A glutamate juts from a strand of the UPF0235 protein A2Z14_09220, from Chloroflexota, at the edge of a patch of mostly small or nonpolar side chains. That patch was the site for a 63-residue helical minibinder. All structures and binding outcomes here were estimated by computation, and none has been measured.

Target (possibly one domain of the protein): MRNFRLHDGKHGAALTIRVTPRARKTEFSGIMEDGTIRIRISAPPVEGKANKALIHFLSKVLKVRKNRIEIVAGEKSLDKIVSILDMTAEQVQERIMEHFQFK

Starting binder: MSPEELARALEKLVEKGIIEVSEEQLEEYKEQIRSMSGMSPEERRAAMTTFLLLIMALSRAQQ

Folding the sequences together gives this model.
């Protein structure tokens, strides 16, 4: 097997997210004390629609392709763990914080 | 989120290279997660929160 090692090939981030569906608009709404990111989603609480909207939103904010974002836990829950490839945790944090500050 | 769902997520994060731990550490974490099934609901909630913080800390440490 080819030994594939890119500087960012082993880099990615995991996020803990709490979703509030059926919101007026899709937006970050806060960061909990434990680091969980609160996100309001305008899609209805049908998990397939809310999950797609969440991935779309994260893709836009983080400027990363949707196929690099996976819900690895909590597909049927408001509390989710999401993996993001091709970004470091620091890069993700910076872009999320930039988004909060701009608002 | 169930303990089994969390253990599966941990495996996925390791496979993706987001969390880098030894095989011994991975099995130890999975065993800790499985032990949550025997806890009271209050203890399980506290343990899940602590473990989620650990996951986030491990992810940051590899950046």
């Amino acid at each position: 097997m080819r030994n594939f090692r890119l500087h960012d090939g082993k880099h990615g981030a995991a996020l803990t997210i709490r979703v509030t569906p059926r919101a007026r608009k899709t937006e970050f709404s806060g960061i909990m004390e434990d680091g969980t990111i609160r996100i309001r989603i305008s899609a209805p609480p049908v998990e397939g629609k809310a999950n797609k909207a969440l991935i779309h939103f994260l893709s836009k904010v983080l400027k990363v392709r949707k196929n690099r974002i996976e819900i690895v836990a909590g597909e049927k829950s408001l509390d989710k763990i999401v993996s993001i490839l091709d970004m470091t945790a620091e890069q993700v944090q910076e872009r999320i914080m930039e988004h909060f500050q701009f608002k | 989120m169930s303990p089994e769902e969390l253990a599966r997520a941990l495996e996925k994060l390791v496979e993706k290279g987001i969390i880098e731990v030894s095989e011994e550490q991975l099995e130890e974490y999975k065993e800790q997660i499985r032990s949550m099934s025997g806890m009271s609901p209050e203890e399980r909630r506290a343990a899940m929160t602590t473990f989620l913080l650990l996951i986030m800390a491990l992810s940051r440490a590899q950046q």

At the start, the glutamate, target Glu70, formed salt bridges with Lys12 and Lys16 on the binder's first helix. Binder Ala9 and Leu13 rested on target Val72 and Ala14, while the third helix brought Leu52 against target Ile81 and Leu53 against target Asp34. Each variant was built on the best design so far, called the working design, and compared with it.

## Phenylalanine at 52

The substitution p.Leu52Phe likely favors complex formation. On the binder's third helix, leucine had touched only target Ile81, whereas phenylalanine reached Thr16 as well. A flat ring probably covered this stretch of sheet more fully than a branched chain could. Binder Arg45 also gained a salt bridge with target Asp79, and the variant became the working design.

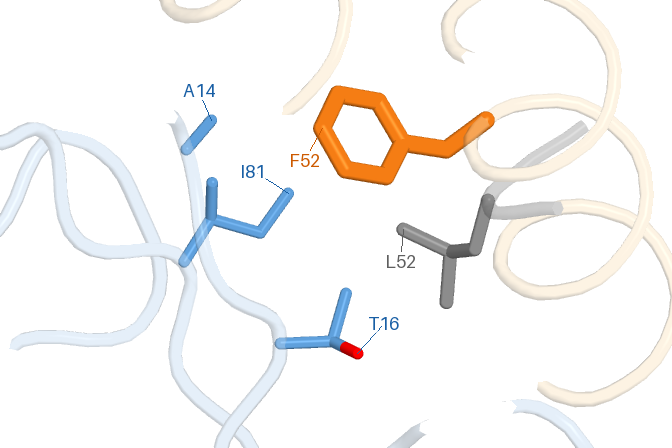
Close-up of p.Leu52Phe with the old side chain in gray, the new one in orange, and target Ala14, Thr16 and Ile81 in blue. Only one of the repeated predictions is pictured each time, with dashes for its possible hydrogen bonds; the discussion ignores those that don't recur across predictions.

## Glutamine at 16, lysine at 53

For p.Lys16Gln + p.Leu53Lys, the predicted result was a gain in binding over the working design. Binder Gln16 traded the salt bridge with target Glu70 for hydrogen bonds to Glu70 and Ser83, and still leaned on Leu85.

At binder position 53, leucine had lain against target Asp34, an awkward partner for a hydrocarbon. Lysine packed against target Thr16 and hydrogen-bonded to it and to the backbone of Asp34 and Gly35. Binder Leu13 also reached target Val72. This variant alone could not divide the credit, and both substitutions were kept.

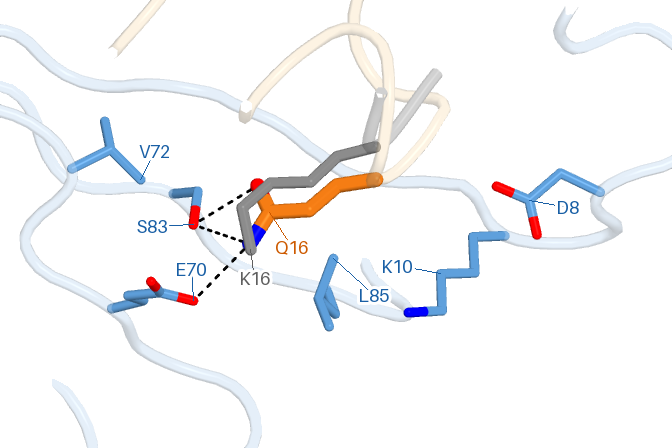
The p.Lys16Gln substitution beside target Glu70, Val72, Ser83 and Leu85.

## Isoleucine at 49

There was reason to expect that p.Thr49Ile would make binding stronger. Old and new side chains on the third helix both touched target Asp34, and the only added contact was a distant backbone hydrogen bond from binder Met1 to target Ser77. Isoleucine may have offered more packing surface, but the contacts did not really explain the gain. It was carried forward.

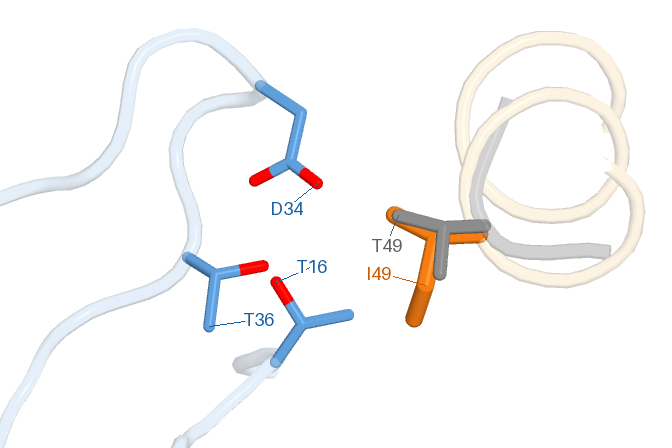
The p.Thr49Ile substitution with target Thr16, Asp34 and Thr36.

## Lysine at 16

For the p.Gln16Lys variant, the predicted affinity held steady. Binder Lys16 restored the salt bridge to target Glu70 and packed against Ser83 and Leu85, in place of glutamine's two hydrogen bonds. Either way of meeting the glutamate seemed to serve, which suggested that the earlier paired gain came mostly from Lys53. The working design kept Gln16.

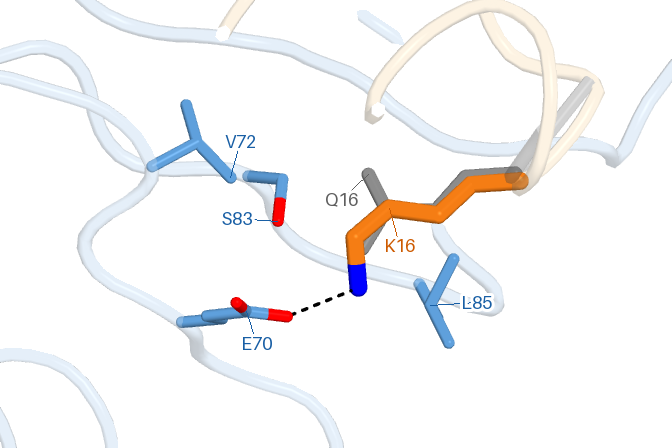
The p.Gln16Lys substitution near target Glu70, Val72, Ser83 and Leu85.

## Isoleucine at 52

With p.Phe52Ile in place, modelled binding was weaker than for the working design. Like the original leucine, binder Ile52 touched target Ile81 but missed Thr16, and binder Met1 lost its hydrogen bond to target Ser77. New packing by binder Glu5, Lys53 and Met56 apparently could not make up for the ring's reach. Phe52 stayed.

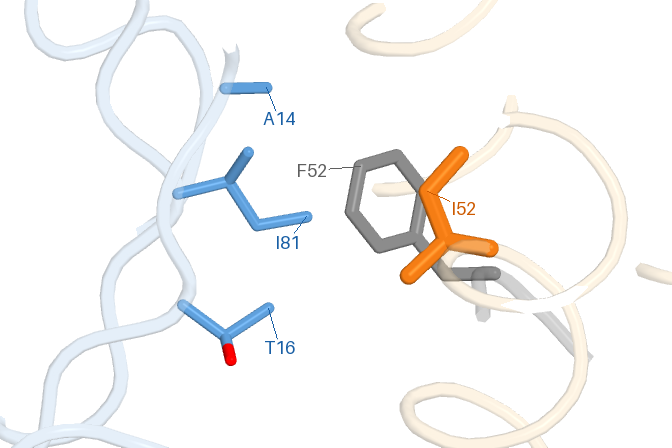
The p.Phe52Ile substitution over target Ala14, Thr16 and Ile81.

## Positions 20, 33 and 56

Together, p.Glu20Asn + p.Ile33Val + p.Met56Leu likely favor complex formation. Binder position 20, in a loop, and position 33, on the second helix, had no lasting contact with the target before or after. On the third helix, Met56 had only grazed target Ala14, while Leu56 settled against it.

A compact, less flexible side chain might suit so small a nonpolar partner, though no variant tested Leu56 alone. All three substitutions entered the working design.

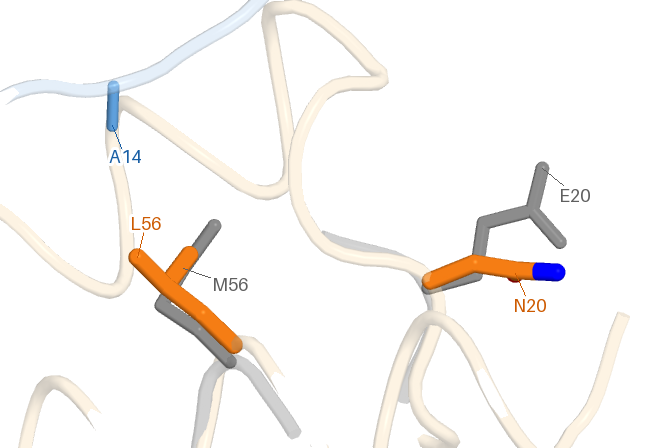
The p.Met56Leu and p.Glu20Asn substitutions, with target Ala14.

## Positions 1, 18 and 53

When binding was modelled for p.Met1Ile + p.Ile18Leu + p.Lys53Asn, the result was a large loss relative to the working design. Binder Ile1 added packing against target Asp79 and Lys80 but lacked the hydrogen bond to Ser77. In the loop after the first helix, Leu18 exchanged target Ala13 for Leu85, which binder Gln16 no longer touched.

The shorter Asn53 bonded to the backbone of target Asp34 and gave up both of lysine's interactions with Thr16. That was a plausible cost, but the three effects could not be separated, and none of the substitutions was kept.

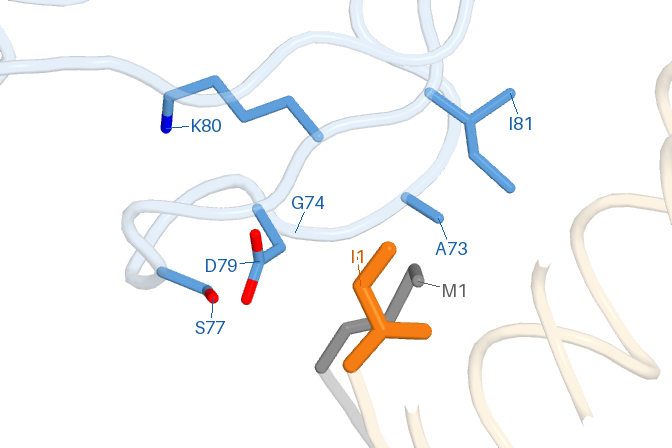
The p.Met1Ile substitution among target Ala73, Ser77, Asp79, Lys80 and Ile81.

## Positions 9, 16 and 45

The combination p.Ala9Val + p.Gln16Arg + p.Arg45Gln was expected to make binding much weaker. The complex could not be modelled reliably, so only the old contacts offered clues. Binder Ala9 had sat against target Val72, where valine might crowd. Gln16 had bonded to target Glu70 and Ser83, and Arg45 had paired with target Asp79, a salt bridge glutamine cannot make. Any of these changes could have been responsible, and all were dropped.

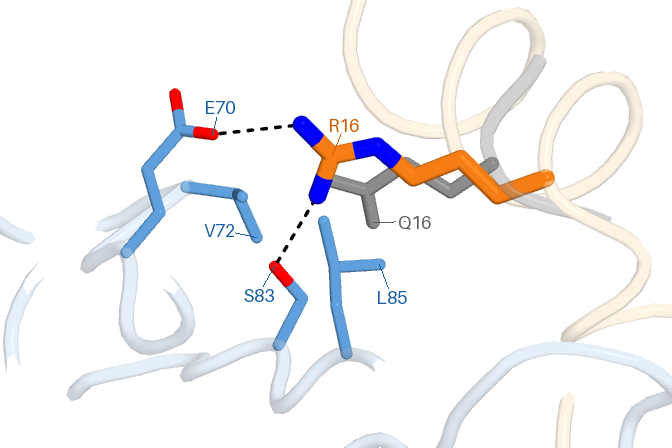
The p.Gln16Arg substitution with target Glu70, Val72, Ser83 and Leu85.

## Phenylalanine at 36

For the p.Met36Phe variant, the computed affinity stayed about the same. Neither side chain at this spot on the binder's second helix kept any contact with the target, so the ring presumably had nothing to add. Met36 remained.

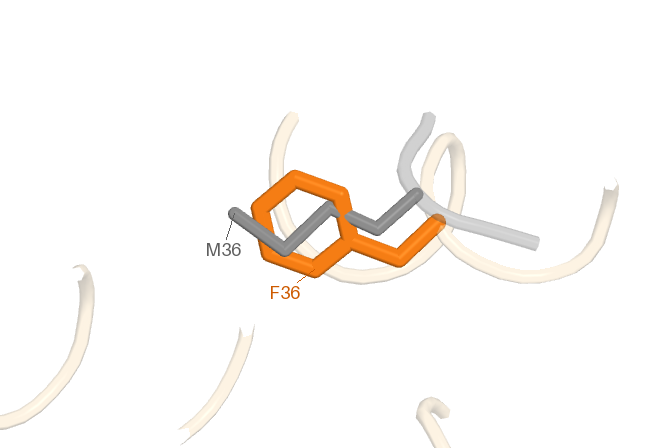
The p.Met36Phe substitution, with no target residue near enough to draw.

## Tryptophan at 52

With p.Phe52Trp in place, predicted binding was far weaker than for the working design. Binder Phe52 by now spanned target Ala14, Thr16 and Ile81, but tryptophan kept only Ile81, and the binder shifted on the target. Binder Met1 lost its bond to Ser77, Arg45 its packing against Asp79, and Ile49 its contact with Thr16. The double ring was probably too bulky for the space, and it was not adopted.

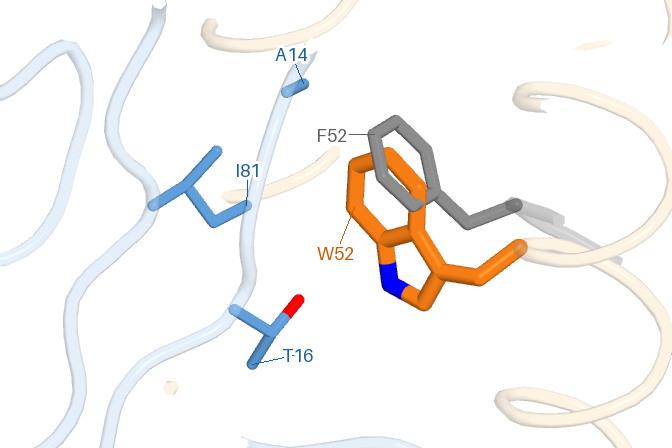
The p.Phe52Trp substitution with target Ala14, Thr16 and Ile81, shown with the two binders superimposed.

## Tyrosine at 52

The substitution p.Phe52Tyr likely disfavors complex formation, and by a wide margin. Binder Tyr52 held on to target Thr16 and Ile81 but lost Ala14. Binder Leu56 also left Ala14, and Ile49 left Thr16 and Asp34, although Lys53 gained a bond to the Asp34 backbone.

One hydroxyl seemed enough to unsettle the third helix's packing, perhaps because it lengthened the ring and found no hydrogen-bond partner on the target. Phe52 was retained.

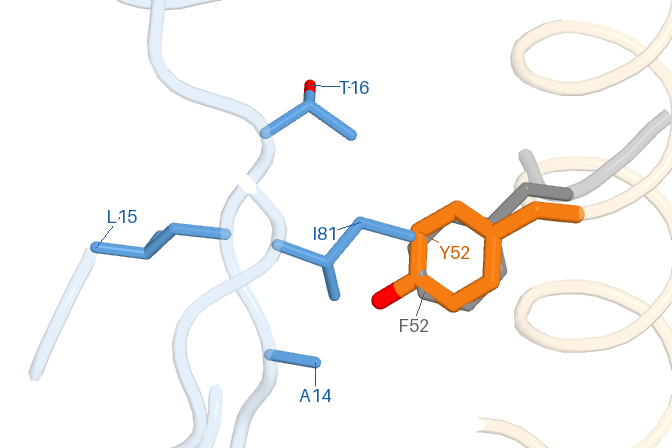
The p.Phe52Tyr substitution against target Ala14, Leu15, Thr16 and Ile81.

## Positions 1, 5 and 9

For p.Met1Ile + p.Glu5Thr + p.Ala9His, the computed result was a steep loss in binding. No dependable arrangement of the two proteins emerged. Binder Met1 had covered target Ala73 and Ile81, Glu5 had bonded to the backbone of Gly74, and Ala9 had touched Val72. Threonine may have been too short or histidine too large, but no single cause could be assigned. The working design was unchanged.

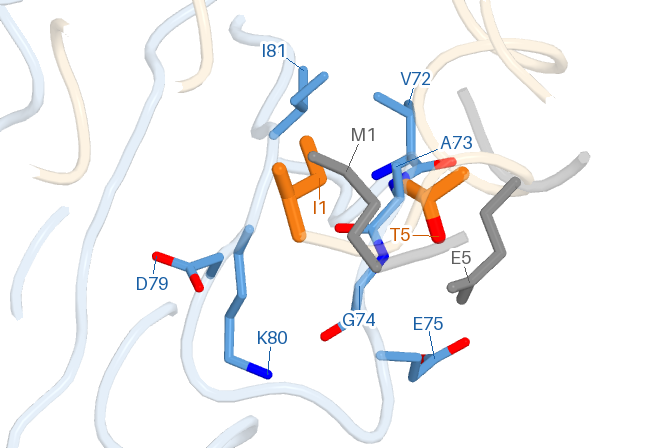
The p.Met1Ile and p.Glu5Thr substitutions, overlaid on the working design's position, near target Ala73, Gly74, Glu75 and Ile81.

## Phenylalanine at 53

There was reason to expect that p.Lys53Phe would make binding far weaker. Binder Lys53 had both packed against target Thr16 and hydrogen-bonded to it. Phenylalanine touched only Gly35, and binder Leu56 lost target Ala14. Like the starting leucine, the ring had no hydrogen-bond donor for this polar corner, which likely counted against it. Lys53 stayed.

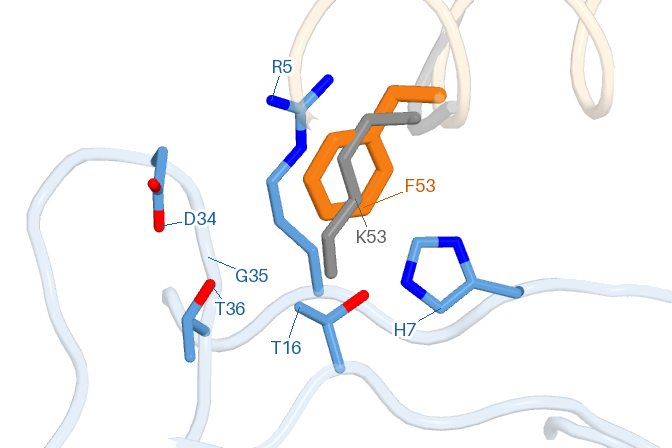
The p.Lys53Phe substitution near target Thr16, Asp34, Gly35 and Thr36.

## Arginine at 13

For the p.Leu13Arg variant, the predicted affinity declined sharply. Binder Leu13 had reached from the first helix to target Ala14 and Val72, and with arginine there the binder could not be placed with confidence. A long, charged side chain was probably hard to accommodate between two nonpolar partners. The substitution was discarded.

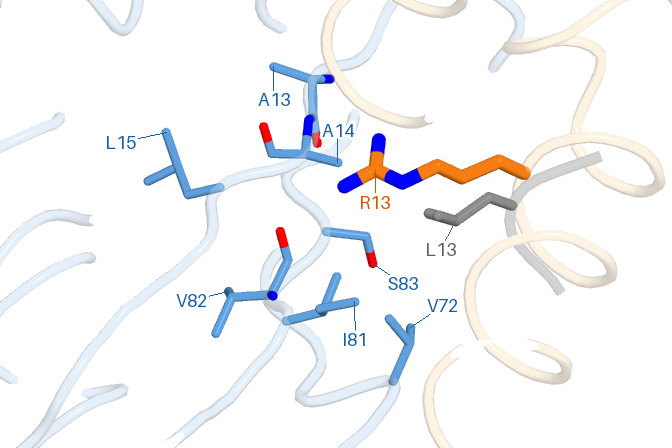
The p.Leu13Arg substitution, overlaid on the working design's position, with target Ala14, Val72, Ile81 and Ser83.

## Lysine at 16 revisited

With p.Gln16Lys in place, modelled binding was about the same as for the working design, which now carried the substitutions at 20, 33 and 56. Binder Lys16 again paired with target Glu70 and lay along Ser83 and Leu85, while binder Leu13 lost touch with Val72. The salt bridge brought no evident net benefit, and Gln16 remained.

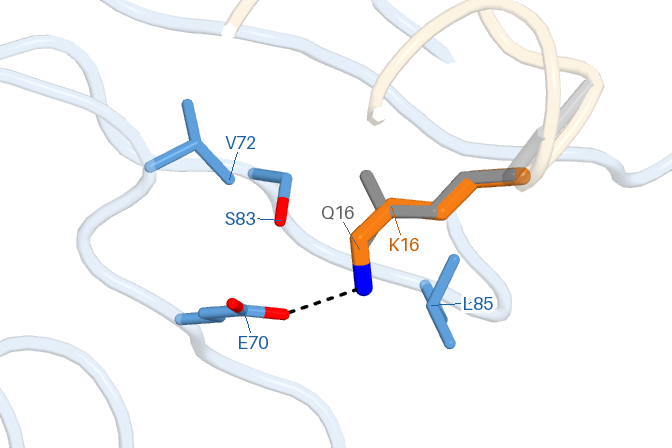
The p.Gln16Lys substitution facing target Glu70, Val72, Ser83 and Leu85.

## Tyrosine at 13

The substitution p.Leu13Tyr likely disfavors complex formation strongly. As with arginine, no trustworthy model of the complex resulted. Both residues are larger and more polar than leucine, so the space by target Ala14 and Val72 may accept only a modest hydrophobic side chain. The binder kept Leu13.

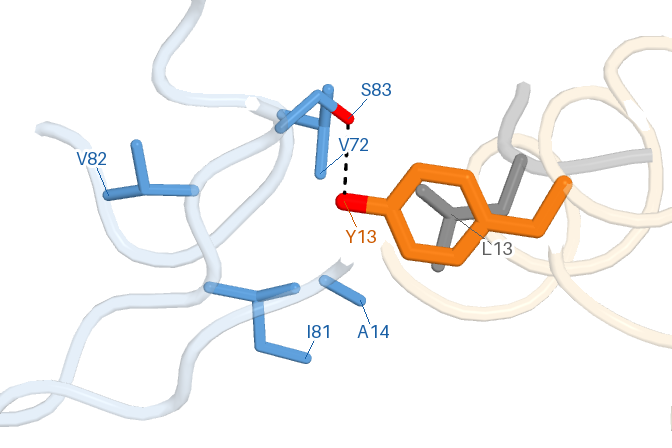
The p.Leu13Tyr substitution with target Ala14, Val72, Ile81 and Ser83.

## Positions 16, 22 and 24

Binding was computed for p.Gln16Lys + p.Ser22Thr + p.Glu24Arg, and the result was parity with the working design. Binder Lys16 made its familiar salt bridge to target Glu70. Loop position 22 and second-helix position 24 stayed out of regular contact with the target, which may be why even a charge reversal had no apparent effect. Binder Leu13 lost target Val72 and Leu56 lost Ala14 without a clear cost. The variant was not carried forward.

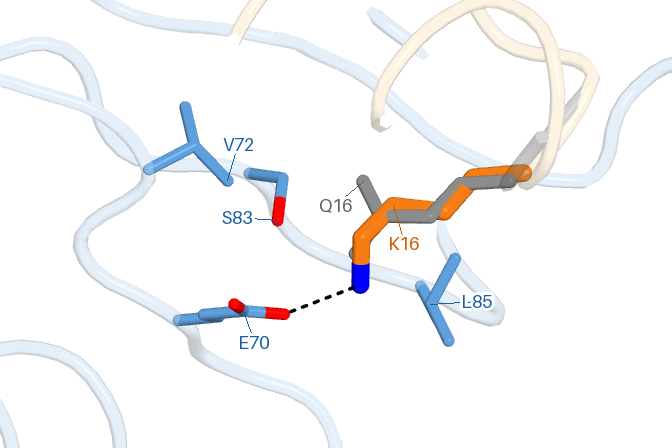
The p.Gln16Lys substitution alongside target Glu70, Val72, Ser83 and Leu85.

## Methionine at 18

There was reason to expect that p.Ile18Met would make binding weaker. In the binder's loop, methionine kept isoleucine's contacts with target Gly12, Ala13 and Ser83 and added Leu85, so the contacts did not account for the loss. A more flexible side chain may have cost more to hold in place. Ile18 was retained.

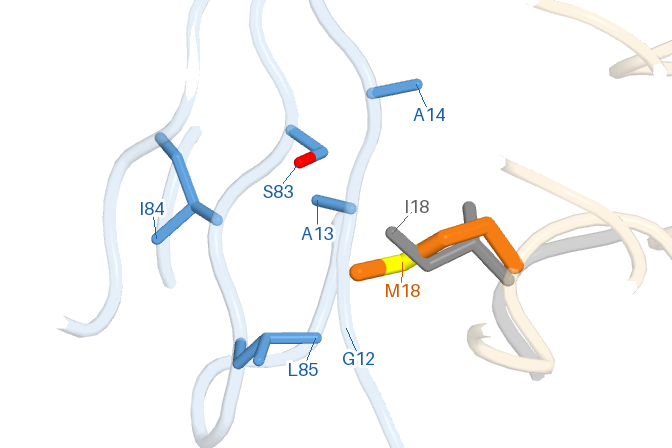
The p.Ile18Met substitution beside target Gly12, Ala13, Ser83 and Leu85.

## What the target asks of a binder

The best design overall carried p.Lys16Gln + p.Glu20Asn + p.Ile33Val + p.Thr49Ile + p.Leu52Phe + p.Leu53Lys + p.Met56Leu. Its predicted binding was far better than the starting binder's, and its interface was modelled with confidence.

Final binder: MSPEELARALEKLVEQGIINVSEEQLEEYKEQVRSMSGMSPEERRAAMITFFKLILALSRAQQ

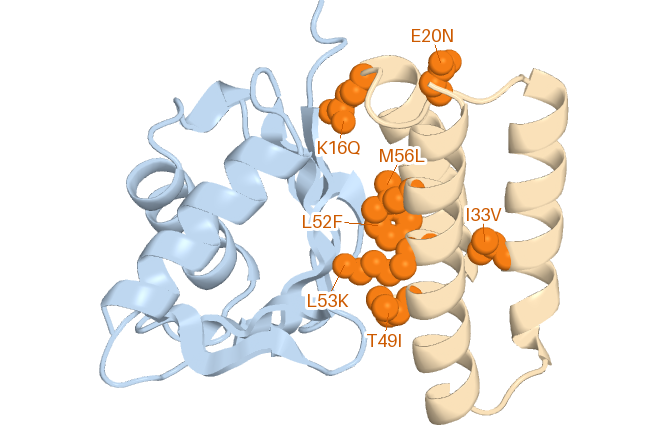
The final complex, with the target in pale blue, the binder in pale orange, and side chains that differ from the start as orange spheres.

The predictions favored closely fitted hydrophobic side chains at the center. Binder position 52 did best with phenylalanine across target Ala14, Thr16 and Ile81, and position 13 with leucine on Ala14 and Val72. Around them, the favored residues were Ile49 by target Thr16 and Asp34, Ile18 by Gly12, Ala13 and Ser83, and, less certainly, Leu56 on Ala14.

At the edges, they favored long polar side chains: lysine at binder position 53 to bond with target Thr16, and either glutamine or lysine at 16 to meet Glu70. Binder Lys12, Arg45 and Arg60 formed salt bridges with target Glu70, Asp79 and Glu90, although Arg45 also lay near the like-charged Arg18. Those three, along with binder Met1, Glu5 and Ala9, were never changed singly, so their individual worth remained open.

The predictions argued against tyrosine or tryptophan at binder position 52, and against leucine or isoleucine there too. They also disfavored large polar residues at 13, a purely hydrophobic side chain at 53, and methionine at 18.